Side-chain substitutions in a nanobody directed at a Rhodobacterales carrier domain-containing protein

This site posed the problem of covering greasy side chains while accommodating the carboxylates beside them, which are costly to bury without a partner. All structures and binding effects described here came from a predictive model, and none was tested in the laboratory.

Target sequence: MTPDNRIAELKKQTAEMLEISESDLEKVNMSDITGYDSMGKINVSLIIEELFEYEIDFDTLDSAEKFSDICNIIVAKG

Starting nanobody: QVQLQESGGGLVQAGGSLRLSCAASGRSISKYALGWFRQAPGKEREFVATIFRRLGTAYYTDSVKGRFTISRDNAKNTVYLQMNSLKPDDTAVYYCAALRLLGFRSSSGKIEVYWGQGTQVTVSS

A model of the two together, with the target as the first chain:
């Protein structure tokens, strides 16, 4: 899976897991999403590990205000 | 299918230490992220710590950072929680959890969570 395809898949699976549209996922602050609590963060970190083989921690996830910030962190890592 | 059984809980004075163990059976823990959660009376179950399967990256809730250490031993099929500098606020039932993505072929993003039965930790002042 190409890097662009992995980012698209991350967005798709994250939106599905959080039960919001991909459009809303791109627009809102992560802290405003009801399902993005401790379990939601564990879930997102597992999706990231599966797609990118990258073990992101919660301090790093907490530094991201928007979903695009999470994507930028992943890209900067690779 | 993975079955989890916690042990090592008990009564301890504030400032003391306990080491919790969680023995897994039915499946190897090597395929799972592992975690500890806790539930105090009248409160919701809360996240304490998690450890990833490959590199063992660990994350902790803020209130336990620097005091608690999660570790895993895949050969013994066991996960541990070392709890130091215990406070009365740490009093709770502690649950071990095994977590992985549900449906590898599904794009749902959902996880499977398997819970242990819990072990009581009581920290007296």
């Amino acid at each position: 899976m190409t890097p662009d395809n992995r980012i698209a898949e991350l967005k798709k699976q994250t939106a599905e897991m959080l039960e919001i549209s991909e459009s809303d996922l791109e627009k809102v602050n992560m802290s405003d999403i009801t399902g993005y609590d401790s379990m939601g963060k564990i879930n997102v970190s597992l999706i990231i590990e599966e797609l990118f083989e990258y073990e992101i921690d919660f301090d790093t996830l907490d530094s991201a205000e928007k979903f695009s910030d999470i994507c930028n962190i992943i890209v900067a890592k690779g | 299918q993975v079955q989890l059984q916690e042990s090592g809980g008990g009564l301890v004075q504030a400032g003391g230490s306990l080491r919790l163990s969680c023995a897994a059976s039915g499946r190897s823990i090597s395929k799972y992220a592992l975690g500890w959660f806790r539930q105090a009376p009248g409160k919701e179950r809360e996240f304490v710590a998690t450890i990833f399967r490959r590199l063992g990256t660990a994350y902790y809730t803020d209130s336990v950072k620097g005091r608690f250490t999660i570790s895993r031993d895949n050969a013994k099929n066991t996960v541990y929680l070392q709890m130091n500098s215990l406070k009365p606020d740490d009093t709770a039932v502690y649950y071990c959890a095994a977590l992985r993505l549900l449906g590898f072929r599904s794009s749902s993003g959902k996880i499977e969570v398997y819970w242990g039965q819990g072990t009581q930790v009581t920290v007296s002042s």

Residues are numbered sequentially along each chain, without an antibody numbering scheme. Initially, binder CDR2 lay along target E49 and E55, CDR3 covered target N43, L46 and I47, and framework phenylalanines met target M39, I42 and F58. Every substitution was in the binder, and each trial was compared with the incumbent, the best design so far.

Trial 1 introduced F52Y/L101I. F52 had rested against target S45, E49 and E55, and L101 against target L46, I47 and E50. Predicted affinity decreased. Although the tyrosine hydrogen-bonded to target S45 and the backbone of target I56, the isoleucine missed E50, and binder R53 lost its salt bridge to E49. These losses may have outweighed the new bonds.

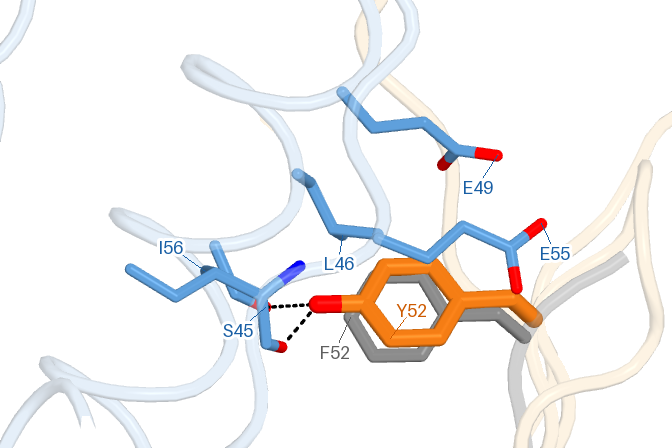
F52Y beside target S45, E49, E55 and I56, with the old side chain gray, the new one orange and target residues blue. The close-ups each come from a single predicted structure, whose polar contacts are dashed; the description keeps to bonds found in a majority of the models.

Trial 2 paired F52L, at the same ring, with I111V, where CDR3 touched target N43. The variant was inferior by the score. Valine still met N43, but leucine retained only target E55, and framework contacts with target F58 and D59 disappeared. Leucine probably filled this space less well.

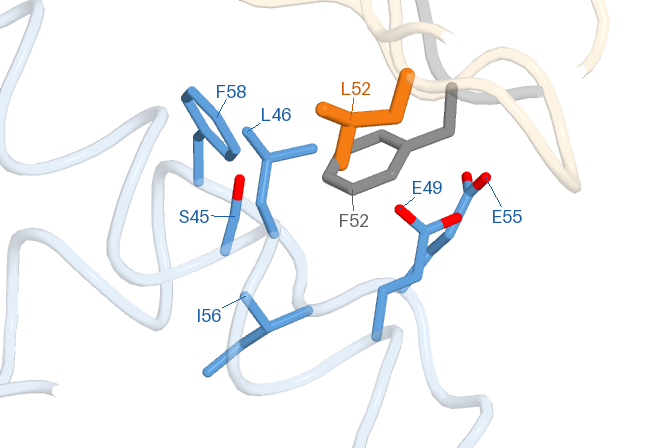
F52L with target S45, L46, E49 and E55.

In trial 3, G56I/L101T replaced a glycine whose backbone bonded to target E55 and the leucine spanning target L46, I47 and E50. The pair was expected to hurt binding. The backbone bond survived, but threonine fell short of E50, and binder F52 left target E49. A smaller, more polar residue at 101 plausibly covered the hydrophobic patch poorly.

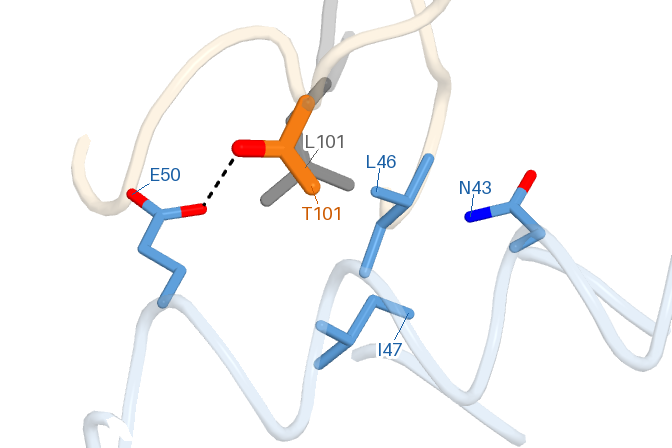
L101T with target L46, I47 and E50.

Trial 4, L101F/S108P, changed that leucine and a serine joined backbone to backbone with target M17. Predicted affinity was about the same. Phenylalanine kept the leucine's partners and added target Q13, while proline, which has no amide hydrogen, lost the M17 bond and lay against target E16. A gain and a loss may have cancelled.

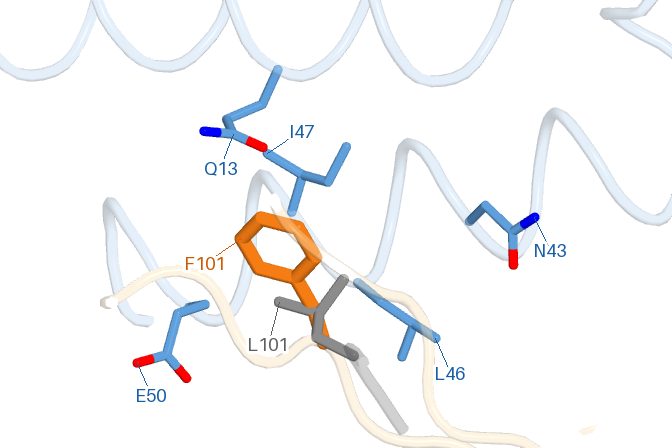
L101F with target Q13, L46, I47 and E50.

Trial 5 made G56S/S107L, at residues hydrogen-bonded to target E55 and E9, respectively. The result was expected to be a weaker binder. The new serine only grazed E55 and the leucine only grazed target E16, so the loss of both bonds was a likely cause.

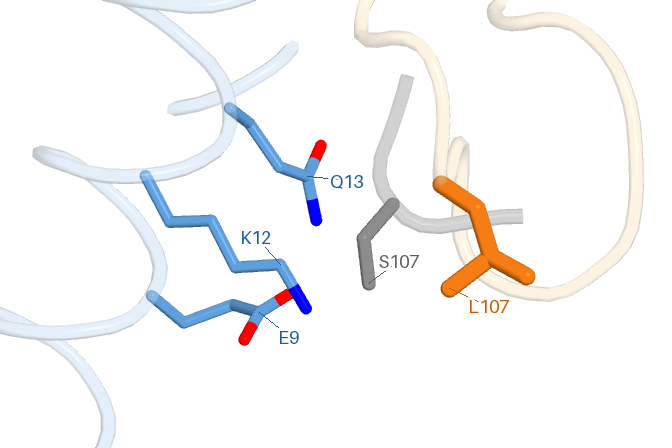
S107L with target E9, K12 and Q13.

Trial 6 combined Y59M, at a CDR2 tyrosine leaning on target F58, with L101F, at the leucine over target L46, I47 and E50. Predicted affinity increased, and this design became the incumbent. Methionine reached target D57 as well as F58, phenylalanine again added target Q13, and binder L99 and F104 made new contacts along the helix bearing L46. The flexible chain and broader ring probably improved the fit, although their shares were not separable.

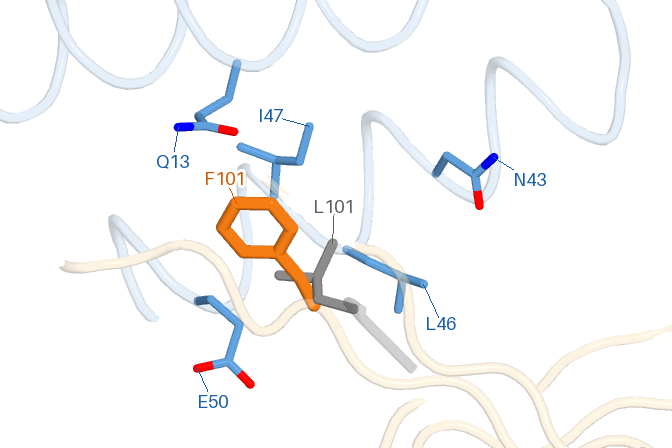
L101F with target Q13, N43, L46, I47 and E50.

In trial 7, L55R/L99H replaced one leucine that touched and backbone-bonded to target E55 and another that touched target L46. The score barely distinguished it from the incumbent. Arginine reproduced the E55 contacts without a salt bridge, suggesting that the backbone mattered most here, and histidine met target M39 instead of L46.

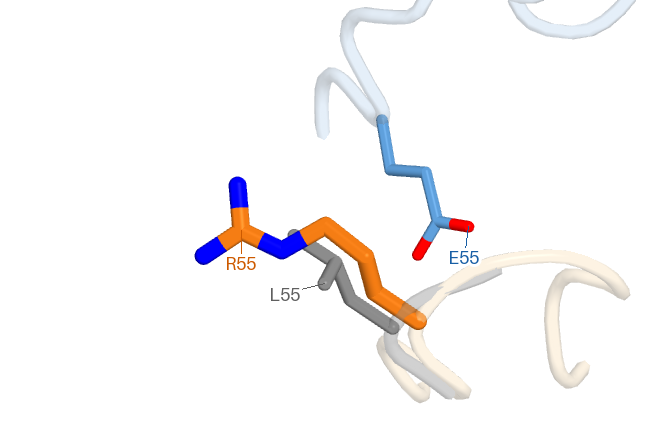
L55R beside target E55.

Trial 8 tested G56N/S107G. G56 bonded to target E55, whereas S107 had no persistent partner in this incumbent. Predicted affinity was essentially unchanged. Asparagine preserved the backbone bond and glycine made no stable contact, so little had been exchanged.

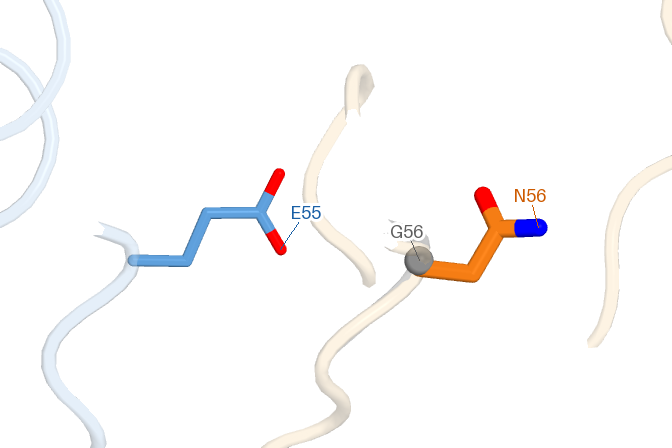
G56N beside target E55.

Trial 9, S106A/I111V, trimmed a serine brushing target K12 and the isoleucine against target N43 and L46. It was expected neither to help nor to hurt. Alanine made no lasting contact, while valine held both N43 and L46, apparently an adequate stand-in for isoleucine.

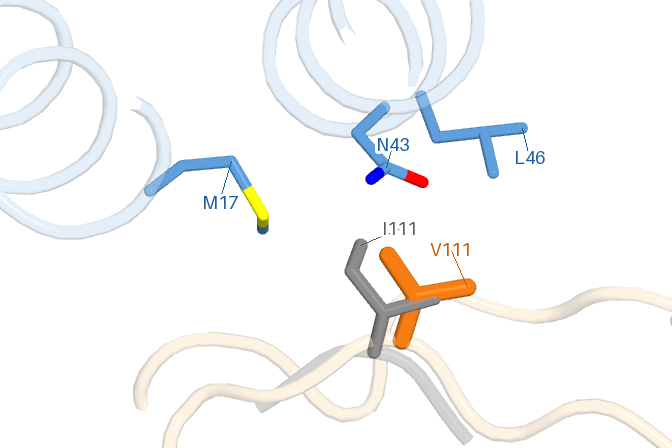
I111V with target M17, N43 and L46.

Trial 10 introduced R53E/R100V. R53 formed a salt bridge with target E49, and R100 had no regular partner. The variant scored about level with the incumbent. Glutamate only skimmed target E55, and valine stayed unengaged. This tolerance of charge reversal suggested that the bridge was dispensable, though restored CDR3 backbone bonds to target M17 and N43 may have compensated.

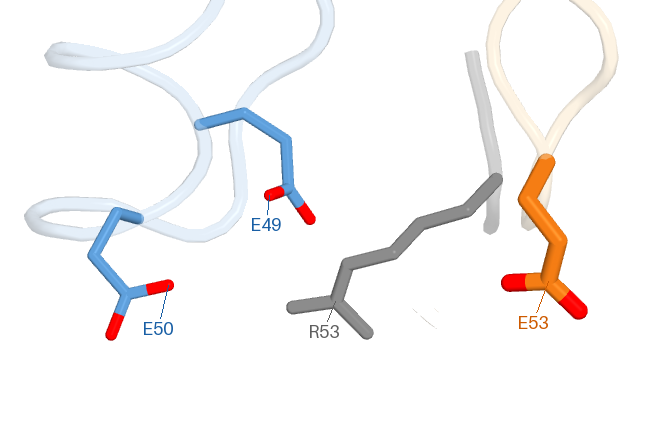
R53E with target E49 and E50.

Trial 11 made F52M/K110R, at the ring against target S45, E49 and E55 and a lysine then lacking stable contacts. It was superior by the score, and both substitutions were carried forward. Methionine kept the ring's partners and added target L46, while binder R54 settled against target E49 and E55. Since R110 also lacked stable contacts, the pliable methionine was the likelier contributor.

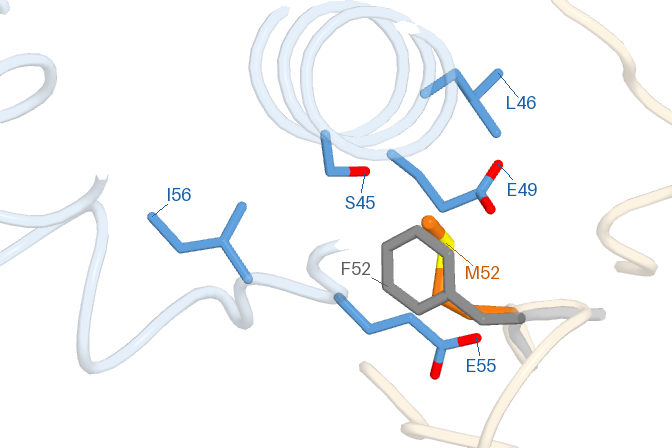
F52M with target S45, L46, E49 and E55.

In trial 12, M52F/I111L changed that methionine and the isoleucine covering target N43 and L46. Predicted affinity fell. Phenylalanine touched the same residues as methionine, but binder R54 no longer lay against target E49 and E55, and L111 scarcely reached N43 and L46. Either the rigid ring or leucine's different branching could have loosened the fit.

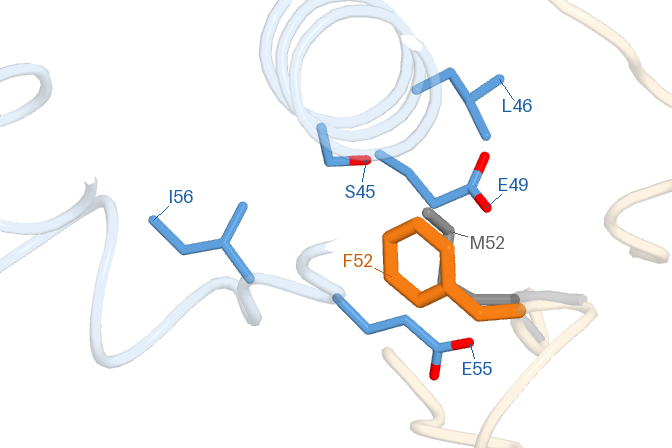
M52F with target S45, L46, E49 and E55.

Trial 13 was M52R/R54S. M52 spanned target S45, L46, E49 and E55, while R54 lay across target E49, E53 and E55 and formed salt bridges with the first two. This design was expected to be a much weaker binder. R52 bonded to S45 and paired with E49 but abandoned L46, and S54 kept only the backbone bond to E55. Relocating the charge apparently could not replace the lost packing and the bridge to E53.

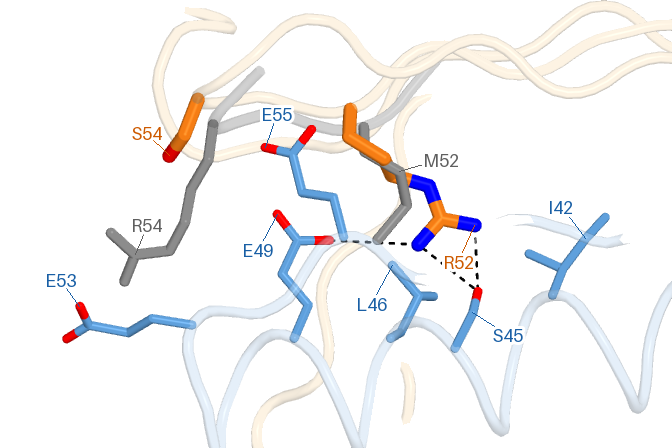
M52R/R54S with target S45, L46, E49, E53 and E55.

Trial 14, G109K/I111G, altered a glycine lightly touching target Q13 and E16 and the isoleucine over target N43 and L46. The pair was predicted to hurt binding. Neither new residue held a contact, and binder F101 lost target E50. Removing the side chain at 111 probably left L46 less well covered.

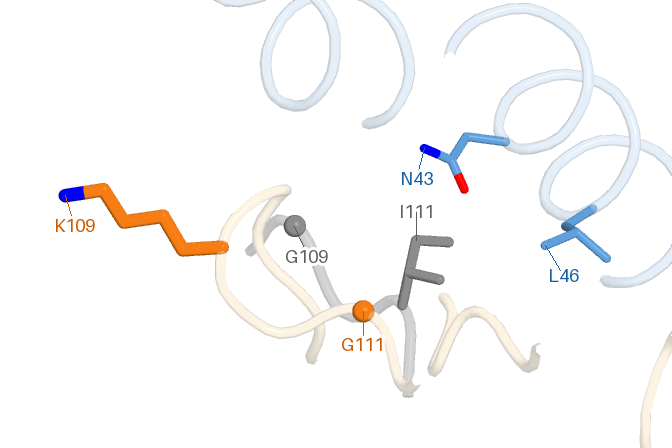
I111G/G109K with target N43 and L46.

Trial 15 introduced A58T/G103L at CDR2 and CDR3 positions without persistent target contacts. Predicted affinity rose, making this the new incumbent. Threonine only brushed target D57, whereas leucine lay against target E9 and Q13. The leucine likely contributed more, by extending the interface over the nonpolar stems of those side chains.

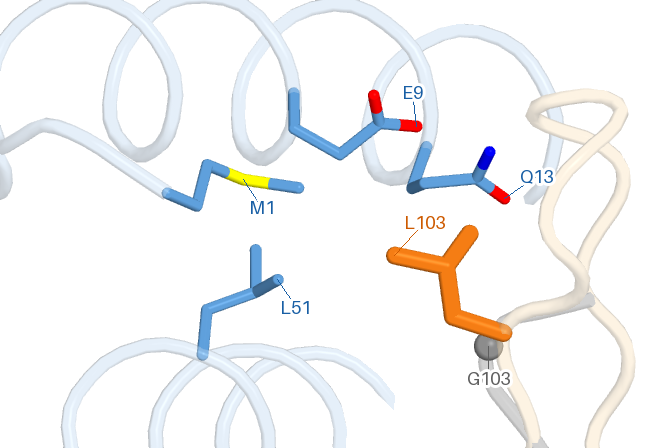
G103L with target M1, E9, Q13 and L51.

In trial 16, R54Y/T58I replaced the arginine bridging target E49 and E53 and the threonine near target D57. It proved inferior by the score. Tyrosine preserved the packing and the backbone bond to target E55 but could form no salt bridges, and isoleucine found no partner. Shape without charge seemed insufficient at 54.

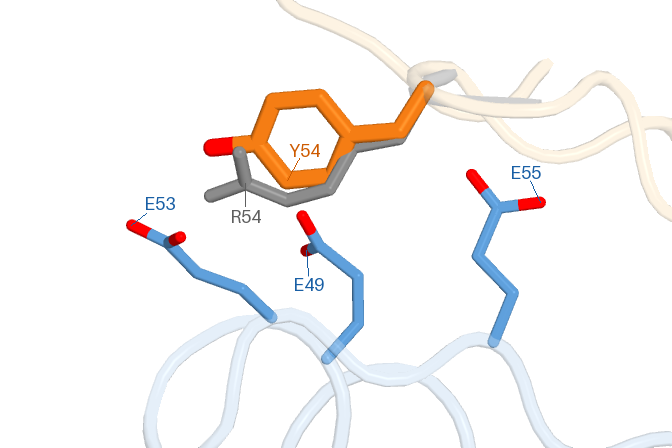
R54Y with target E49, E53 and E55.

Trial 17 made M59Y/S108P, at the methionine against target D57 and F58 and a serine just touching target Q13. Predicted affinity decreased sharply. Tyrosine retained only F58, proline made no steady contact, and backbone bonds from binder R53 to target E55 and binder S107 to target Q13 vanished. Poorer packing and a constrained CDR3 may both have contributed, although the contacts did not fully explain so large a drop.

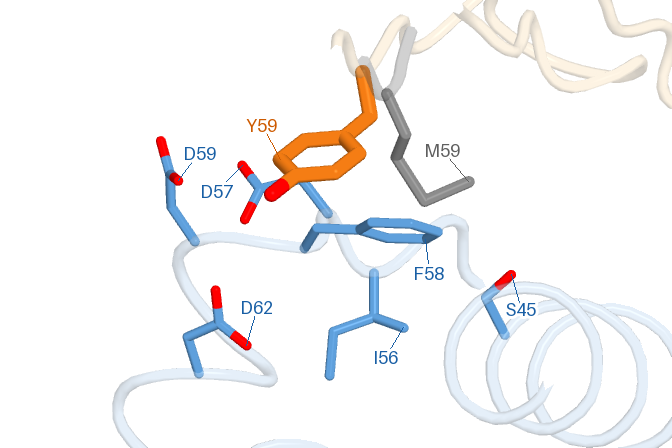
M59Y with target I56, D57, F58 and D59.

Trial 18, R54K/F101A, changed the arginine across target E49, E53 and E55 and the ring covering target Q13, L46, I47 and E50. The variant was expected to bind more weakly. Lysine kept the E53 salt bridge and E55 backbone bond but lost E49, and alanine reached only L46. Both replacements offered less surface, which probably accounted for the decline.

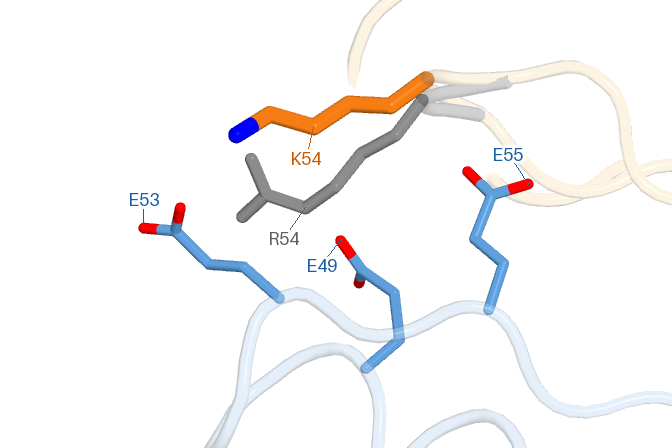
R54K with target E49, E53 and E55.

The best design overall came from trial 15 and carried F52M/A58T/Y59M/L101F/G103L/K110R. It was far superior to the start by the score, and its interface was predicted with confidence.

Final nanobody: QVQLQESGGGLVQAGGSLRLSCAASGRSISKYALGWFRQAPGKEREFVATIMRRLGTTMYTDSVKGRFTISRDNAKNTVYLQMNSLKPDDTAVYYCAALRFLLFRSSSGRIEVYWGQGTQVTVSS

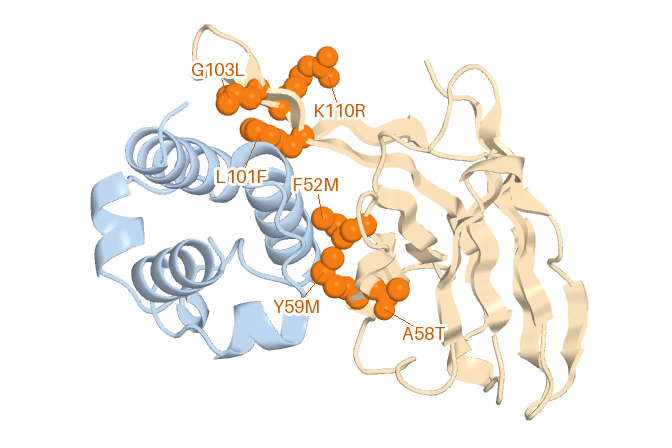
The final complex, with the target pale blue, the binder pale orange and side chains differing from the start as orange spheres.

The predictions favored broad nonpolar coverage of the target's helices, bordered by polar contacts to its glutamates, though paired substitutions left individual credit uncertain. In CDR3, this meant phenylalanine at binder 101 over target Q13, L46, I47 and E50, leucine at 103 against target E9 and Q13, and isoleucine or valine at 111 over target N43 and L46. In CDR2, flexible methionines were favored at 52, beside target S45 and L46, and at 59, beside target D57 and F58. Arginine at 54 suited target E49 and E53, while the backbone of binder 53 to 57 held target E55. Framework F37 and F47, never varied, covered target M39, I42 and F58.

The changes to avoid, by the same predictions, were smaller side chains at 101, glycine or leucine at 111, any of the tested replacements for M52 or R54, and a return to tyrosine at 59 together with proline at 108. Added positive charge brought no reliable predicted benefit on this acidic surface, and the arginine most clearly favored was the one that both lay against the glutamates and paired with them.